Q: The target is an XRE family transcriptional regulator from Alphaproteobacteria: MDRFMTEIEMYAAAFGIQPTTVVQRAGAVSGKAWSNWLSGGSCSMRVADRIRKYMADNPPALKQDGEAA

The starting antibody Fv is: VH: EVQLVQSGGGLVQPGRSLRLSCTASGFTFSDHDMSWVRQAPGKGLEWVGFIFDKDFDYTTEYAASVKGRFTISRDDSKSIAYLQMNSLKTEDTAVYYCTRVTFITAYWGQGTLVTVSS VL: DVVMTQSPLSLPVTPGEPASISCRSSQSDPEVVSPDNLDWYLQKPGQSPQLLIYLLSYRYSGVPDRFSGSGSGTDFTLKISRVEAEDVGVYYCMQDVDGTEWTFGPGTKVDIK

In silico complex, binder last:
């Protein structure tokens, strides 16, 4: 859980967006999911795998310099 | 090149059914969610519904205005998304677009006109 | 439910002049809908919507740098620094609610006066 949330935070920071944006847009979950996880809630493996797939498929490298992937 | 090519529109009477197709090419269709958006003549864009990829068992979500009447499905072996529209009403008259849902949703079909008129 | 509004609904422009379109979301809780989660689409006459701006301020590939997006909280702005004739069409803001449900603004029609 802590490692997964750190992965999201690092991706969000590199992309220049909020962690809740990543979770909401990539995870297809409630907008409050991120805050629930910060408060000790759990994430299903299904949702975690989906978010990791989306982060891997959309790296924030050179393409985030004002252009899309 | 990513392409979404739509078909299946037309003129139908209220209470009838119509199925729209959205044929995808240029990407791995089975790895992507799909969404449908409609636009009544002279009006704005309205989300219709969504279908997950196989990893979420093709689960669907619908706008309240169409839930119970419309069914979204897909055939990954043919790279086709479907919108089955039953119990059509005159307010369903619109151009219907399919789109590939990603983190950056940029690819839309050309649109298919559905006219529901007695 | 999230409601998006836009102002103005109709925007006559002179080529070469700047233009500004406002968008507002009814959802003020950033934990429910993140303000970064705001996209802009242009629908040119007779065409499908095309993505202009994603995630508040990122220009999609091929979009000219005269287009820029900004915002905070519930208030968002699309700016065109110098309008060209090819920019005619209807501009929609959109928020993604919980990753599946999309809510569009009513659109702003930009036209040459």
């Amino acid at each position: 859980m802590d490692r997964f949330m750190t992965e999201i935070e690092m991706y969000a920071a590199a992309f220049g967006i909020q962690p809740t944006t990543v979770v909401q847009r990539a995870g297809a979950v409630s907008g409050k999911a991120w805050s629930n996880w910060l408060s000790g809630g759990s994430c299903s493996m299904r949702v975690a795998d989906r978010i990791r797939k989306y982060m891997a498929d959309n790296p924030p490298a050179l393409k985030q310099d004002g252009e899309a992937a | 090149e990513v392409q979404l090519v739509q078909s299946g529109g037309g003129l139908v009477q209220p209470g009838r059914s119509l199925r729209l197709s959205c044929t995808a090419s240029g990407f791995t269709f089975s790895d992507h969610d799909m969404s449908w958006v409609r636009q009544a003549p002279g009006k704005g864009l309205e989300w219709v519904g969504f279908i997950f990829d196989k990893d979420f068992d093709y689960t669907t979500e619908y706008a309240a205005s169409v839930k119970g009447r419309f069914t979204i499905s897909r055939d990954d072996s043919k790279s086709i998304a479907y919108l089955q529209m039953n119990s059509l009403k005159t307010e369903d008259t619109a151009v219907y677009y399919c789109t590939r849902v990603t983190f950056i949703t940029a690819y839309w079909g050309q649109g298919t006109l559905v006219t529901v008129s007695s | 439910d999230v409601v998006m509004t836009q102002s103005p609904l109709s925007l006559p422009v002179t080529p070469g002049e700047p233009a500004s379109i406002s968008c507002r979301s009814s959802q003020s809780d950033p934990e429910v809908v993140s303000p970064d989660n705001l996209d802009w689409y242009l629908q040119k006459p007779g065409q499908s919507p095309q993505l202009l701006i994603y995630l508040l301020s990122y220009r999609y590939s091929g979009v000219p740098d005269r287009f820029s997006g900004s915002g905070s909280g519930t208030d968002f702005t699309l700016k065109i620094s110098r309008v060209e004739a090819e920019d005619v069409g209807v501009y929609y803001c959109m928020q993604d609610v919980d990753g599946t449900e999309w809510t569009f603004g009513p659109g702003t029609k930009v036209d040459i006066k």

Where do they meet?

A: Numbering runs sequentially along each chain, with H: marking heavy-chain residues and L: light-chain ones. The heavy chain faces target Arg46, Arg50 and Tyr54 and reaches toward Arg25, while the light chain covers the target from Phe15 to Ser35. All structures and outcomes here are computed predictions, untested by experiment.

Q: The first candidate has arginine in place of H:Phe52, which rests on target Ala28 and Arg50, and glutamate in place of L:Asp98, backbone-bonded to target Val29. What happens?

A: Expected binding is about unchanged, so the start remains the current lead. The arginine hydrogen-bonds to target Ala28's backbone but sits near positive Arg50, effects that may cancel. The glutamate loses the backbone bond.

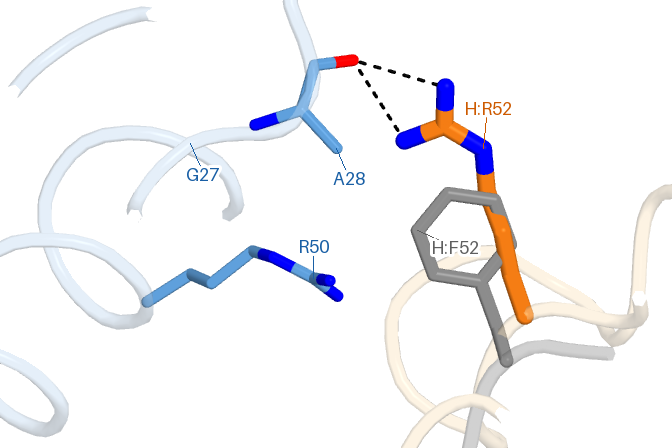
Arginine in place of H:Phe52 by target Ala28 and Arg50, with the old side chain gray, the new orange and the target blue. The close-ups each come from a single predicted structure, whose polar contacts are dashed; the text follows the consensus of the predictions, so the two can differ.

Q: What about leucine in place of H:Phe52, tryptophan in place of L:Val32, which contacts target Gln24 and Lys32, and valine in place of L:Asn37, hydrogen-bonded to target Arg25?

A: This is expected to be a weaker binder. Tryptophan lies against target Ser30 and Lys32, but the Gln24 and Arg25 bonds go and leucine only grazes Arg50. Any of these losses could matter.

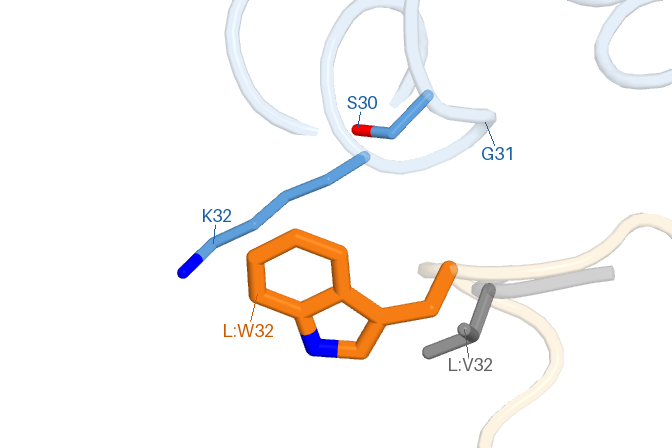
Tryptophan in place of L:Val32, near target Ser30 and Lys32.

Q: And asparagine in place of L:Asp36, which contacts target Ile17, Gln18 and Thr21, with serine in place of L:Tyr60, which has no steady contact?

A: A weaker binder is expected. Asparagine keeps target Ile17 and Gln18 but loses Thr21, perhaps because it accepts hydrogen bonds less strongly than aspartate.

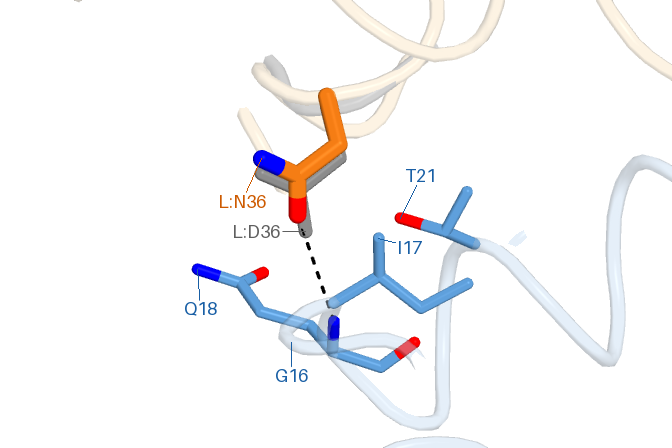
Asparagine in place of L:Asp36, near target Ile17, Gln18 and Thr21.

Q: Next is isoleucine in place of L:Val32, again by target Gln24 and Lys32, and asparagine in place of L:Asp96, which skims target Gln24 and Arg25.

A: The candidate is expected to be a stronger binder and becomes the current lead. Both replacements keep their predecessors' contacts, and nearby ones shift only modestly, leaving the gain unexplained.

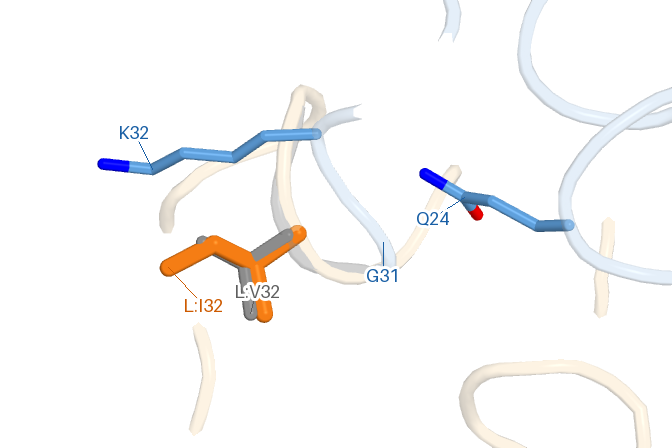
Isoleucine in place of L:Val32, near target Gln24 and Lys32.

Q: Take glutamate in place of H:Phe52, still on target Ala28 and Arg50, and phenylalanine in place of L:Leu55, nestled against target Phe15, Ile17 and Arg25.

A: Expect a much weaker binder. Glutamate hardly reaches target Arg50, apparently giving up packing without earning a salt bridge. The new ring adds target Thr21 but may crowd its surroundings.

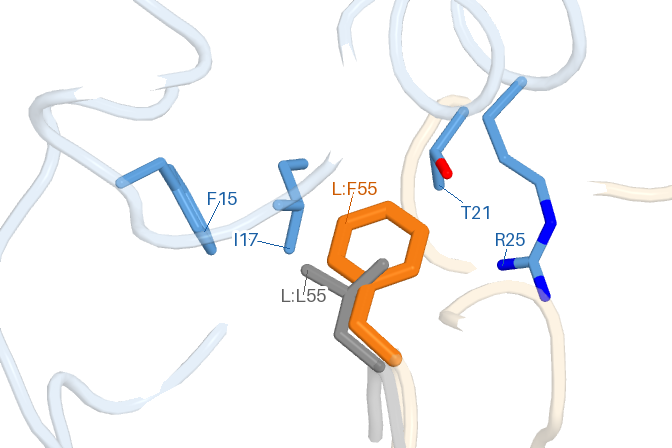
Phenylalanine in place of L:Leu55, among target Phe15, Ile17, Thr21 and Arg25.

Q: Suppose glutamate goes in place of H:Asp33, bonded to target Arg50 and Tyr54; methionine in place of H:Phe103, lodged among target Tyr11, Arg25 and Tyr54; and glycine in place of L:Asp36, bonded to target Gln18 and Thr21.

A: That is expected to be a far weaker binder. No reliable bound arrangement emerges, so the three effects cannot be separated.

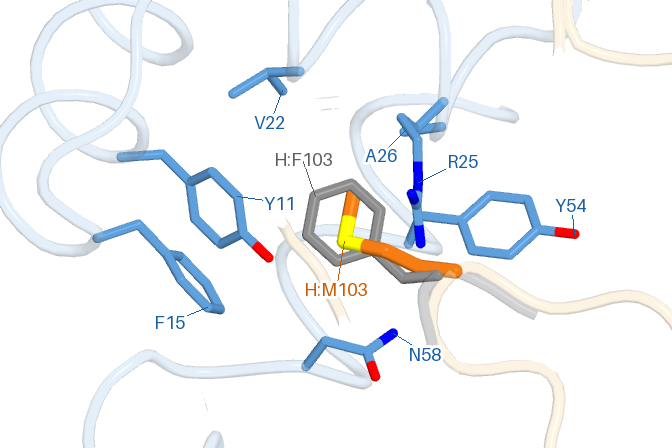
Methionine in place of H:Phe103, with target Tyr11, Arg25 and Tyr54.

Q: How about threonine in place of H:Val101, which brushes target Tyr54, and arginine in place of L:Pro30, whose backbone bonds to target Gln24?

A: The prediction is a weaker binder. Neither makes a firm contact, and neighboring L:Glu31 loses its bonds to target Lys32 and Ser35. Proline's rigidity may hold this loop in shape.

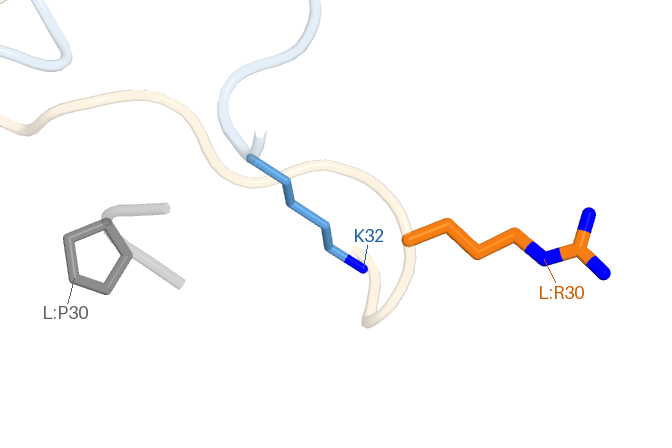
Arginine in place of L:Pro30 near target Lys32, with the old binder overlaid on the new pose.

Q: Consider tryptophan in place of L:Ser57, barely meeting target Ala68; methionine in place of L:Asp98, now contacting target Ser30 and Gly31; and serine in place of L:Gly99, backbone-bonded to target Gln24.

A: No real change is expected, and the current lead stays. Tryptophan remains peripheral, methionine lies on target Val29 and Ser30, and serine keeps the Gln24 bond while adding one to Gly27. These positions seem to allow some latitude.

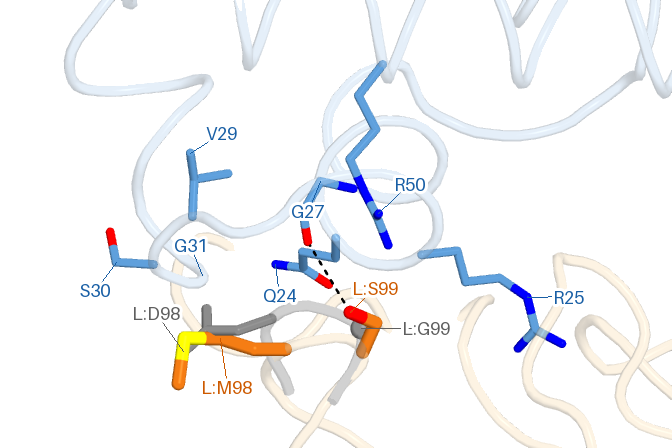
Methionine in place of L:Asp98 and serine in place of L:Gly99, near target Gln24, Gly27, Val29 and Ser30.

Q: What of leucine in place of H:Phe56, which covers target Ala28, Arg46, Val47 and Arg50, and asparagine in place of H:Ile104, lightly touching target Arg25 and Asn58?

A: Together they give what is expected to be a weaker binder. Leucine retains only target Arg50, suggesting it is too small for this patch, and asparagine slips off Asn58.

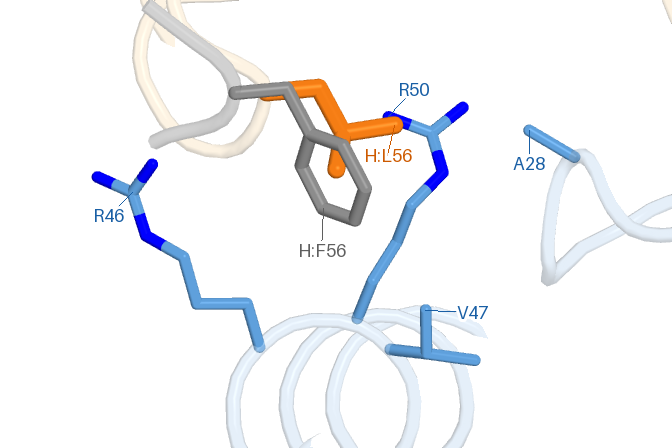
Leucine in place of H:Phe56, by target Ala28, Arg46, Val47 and Arg50.

Q: Now serine in place of L:Asp39, salt-bridged to target Arg25, and arginine in place of L:Tyr58, bonded to target Lys63 and Phe15's backbone?

A: A far weaker binder is expected, with no dependable docked structure. Serine cannot balance target Arg25's charge, and the added arginine might be repelled by Lys63.

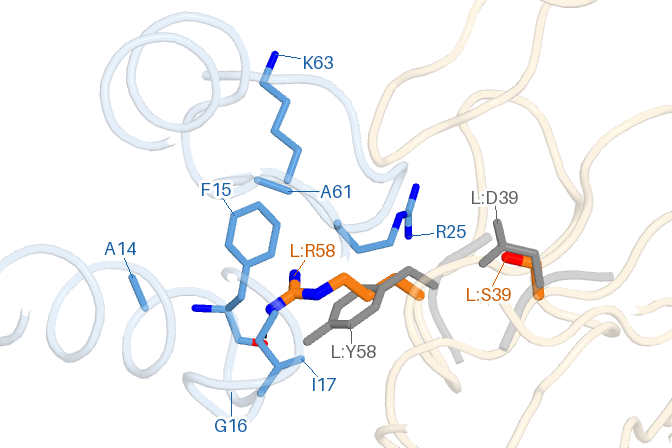
Serine in place of L:Asp39 and arginine in place of L:Tyr58, with target Phe15, Arg25 and Lys63.

Q: Then tyrosine in place of H:Phe50, grazing target Arg50; histidine in place of L:Asp39, target Arg25's partner; and serine in place of L:Asp98, by target Ser30 and Gly31?

A: This too is expected to be a much weaker binder, and its placement is uncertain. Removal of the charge facing target Arg25 is the common suspect.

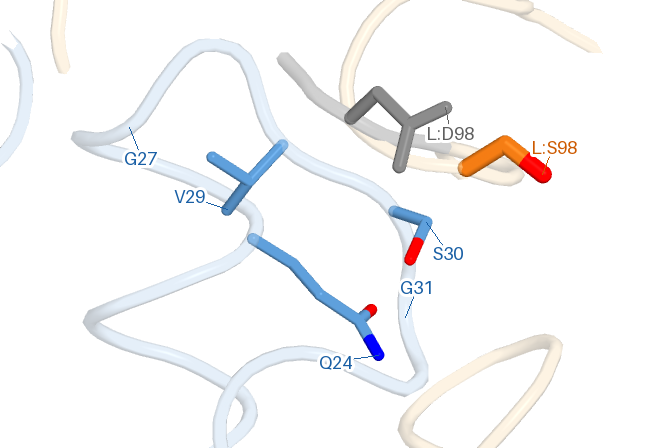
Serine in place of L:Asp98, near target Val29, Ser30 and Gly31.

Q: What about asparagine in place of each of H:Thr105, which lacks steady contacts, L:Tyr58, on target Phe15 and Lys63, and L:Asp98, on target Ser30 and Gly31?

A: The result, expected to be a stronger binder, becomes the current lead. L:Asn58 keeps the bond to target Phe15, while the other two touch only lightly. Elsewhere, H:Asp53 gains a salt bridge to target Lys53, which may help, though no single replacement can be credited.

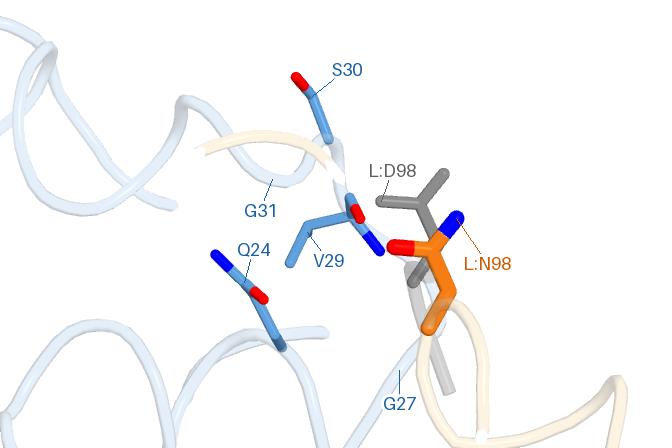
Asparagine in place of L:Asp98, near target Gln24, Val29 and Gly31.

Q: And methionine in place of L:Ile32, now just brushing target Gln24, with tyrosine in place of L:Leu55, against target Ile17 and Arg25?

A: Here a weaker binder is expected. Methionine stays marginal and tyrosine adds target Thr21. Lost contacts do not explain this, but a ring may again fit poorly.

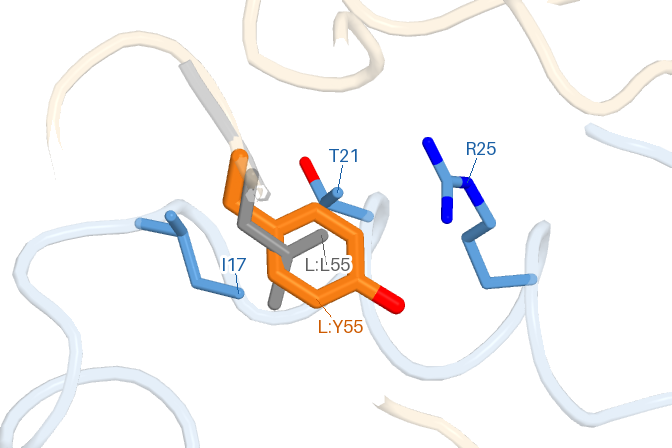
Tyrosine in place of L:Leu55, by target Ile17, Thr21 and Arg25.

Q: How does threonine in place of L:Ser61, with no steady contact, fare alongside arginine in place of L:Gly99, backbone-bonded to target Gln24?

A: The pair is expected to make a much weaker binder. Arginine reaches target Arg25, Ala26 and Tyr54, but loses the Gln24 bond and approaches positive Arg50. Since serine was tolerated here, bulk or charge is the likely problem.

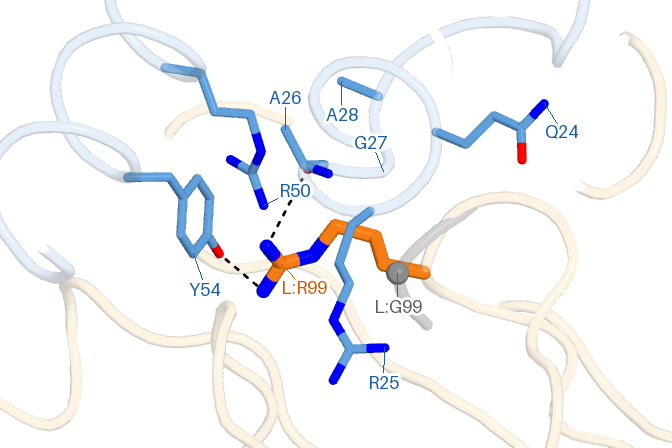
Arginine in place of L:Gly99, among target Gln24, Arg25, Arg50 and Tyr54.

Q: What follows from glycine in place of L:Asp36, bonded to target Gln18 and Thr21, and asparagine in place of L:Asp39, paired with target Arg25?

A: Much weaker binding is expected. Glycine only skims target Ile17, and asparagine makes no lasting contact despite its aspartate-like shape, suggesting that the charge matters.

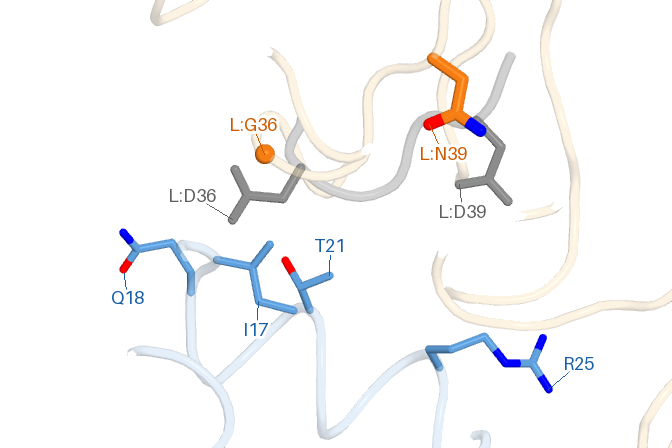
Glycine in place of L:Asp36 and asparagine in place of L:Asp39, near target Thr21 and Arg25.

Q: And tryptophan in place of H:Phe56, now on target Ala28, Arg46 and Arg50, with methionine in place of H:Phe103, among target Tyr11, Val22, Arg25, Tyr54 and their neighbors?

A: This candidate is expected to be a stronger binder and becomes the current lead. Tryptophan's broader ring also covers target Val47, a plausible benefit. Methionine touches fewer residues but keeps those four, including the backbone bond to target Arg25, so its earlier appearance probably suffered from the accompanying replacements.

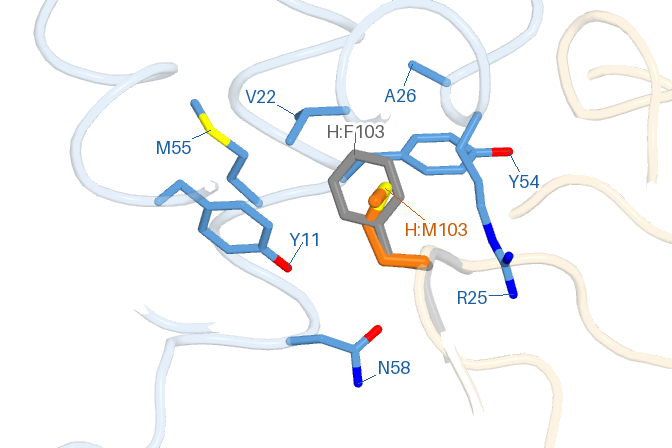
Methionine in place of H:Phe103, among target Tyr11, Val22, Arg25 and Tyr54.

Q: Which design is best overall?

A: That one, expected to be a far stronger binder than the start, with a confidently modelled interface. It carries H:Trp56, H:Met103, H:Asn105, L:Ile32, L:Asn58, L:Asn96 and L:Asn98: VH: EVQLVQSGGGLVQPGRSLRLSCTASGFTFSDHDMSWVRQAPGKGLEWVGFIFDKDWDYTTEYAASVKGRFTISRDDSKSIAYLQMNSLKTEDTAVYYCTRVTMINAYWGQGTLVTVSS VL: DVVMTQSPLSLPVTPGEPASISCRSSQSDPEIVSPDNLDWYLQKPGQSPQLLIYLLSNRYSGVPDRFSGSGSGTDFTLKISRVEAEDVGVYYCMQNVNGTEWTFGPGTKVDIK

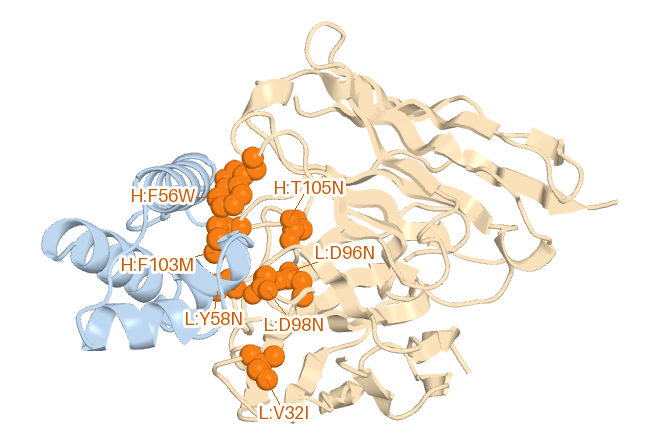
The final complex, target pale blue and binder pale orange, with changed side chains as orange spheres.

Q: What does this target want from a binder?

A: The predictions favor aspartates facing its positive residues: L:Asp39 at target Arg25, H:Asp33 at Arg50, H:Asp57 at Arg46, and H:Asp53 and H:Asp55 at Lys53. They also favor L:Asp36 bonding to target Gln18 and Thr21, a broad aromatic such as H:Trp56 over target Arg46 and Val47, and a hydrophobic side chain such as H:Met103 between target Tyr11 and Tyr54.

They disfavor removing L:Asp36 or L:Asp39, rings in place of L:Leu55, leucine or glutamate in place of H:Phe52, and arginine in place of L:Pro30 or L:Gly99. Because replacements always come in groups, each preference is an inference.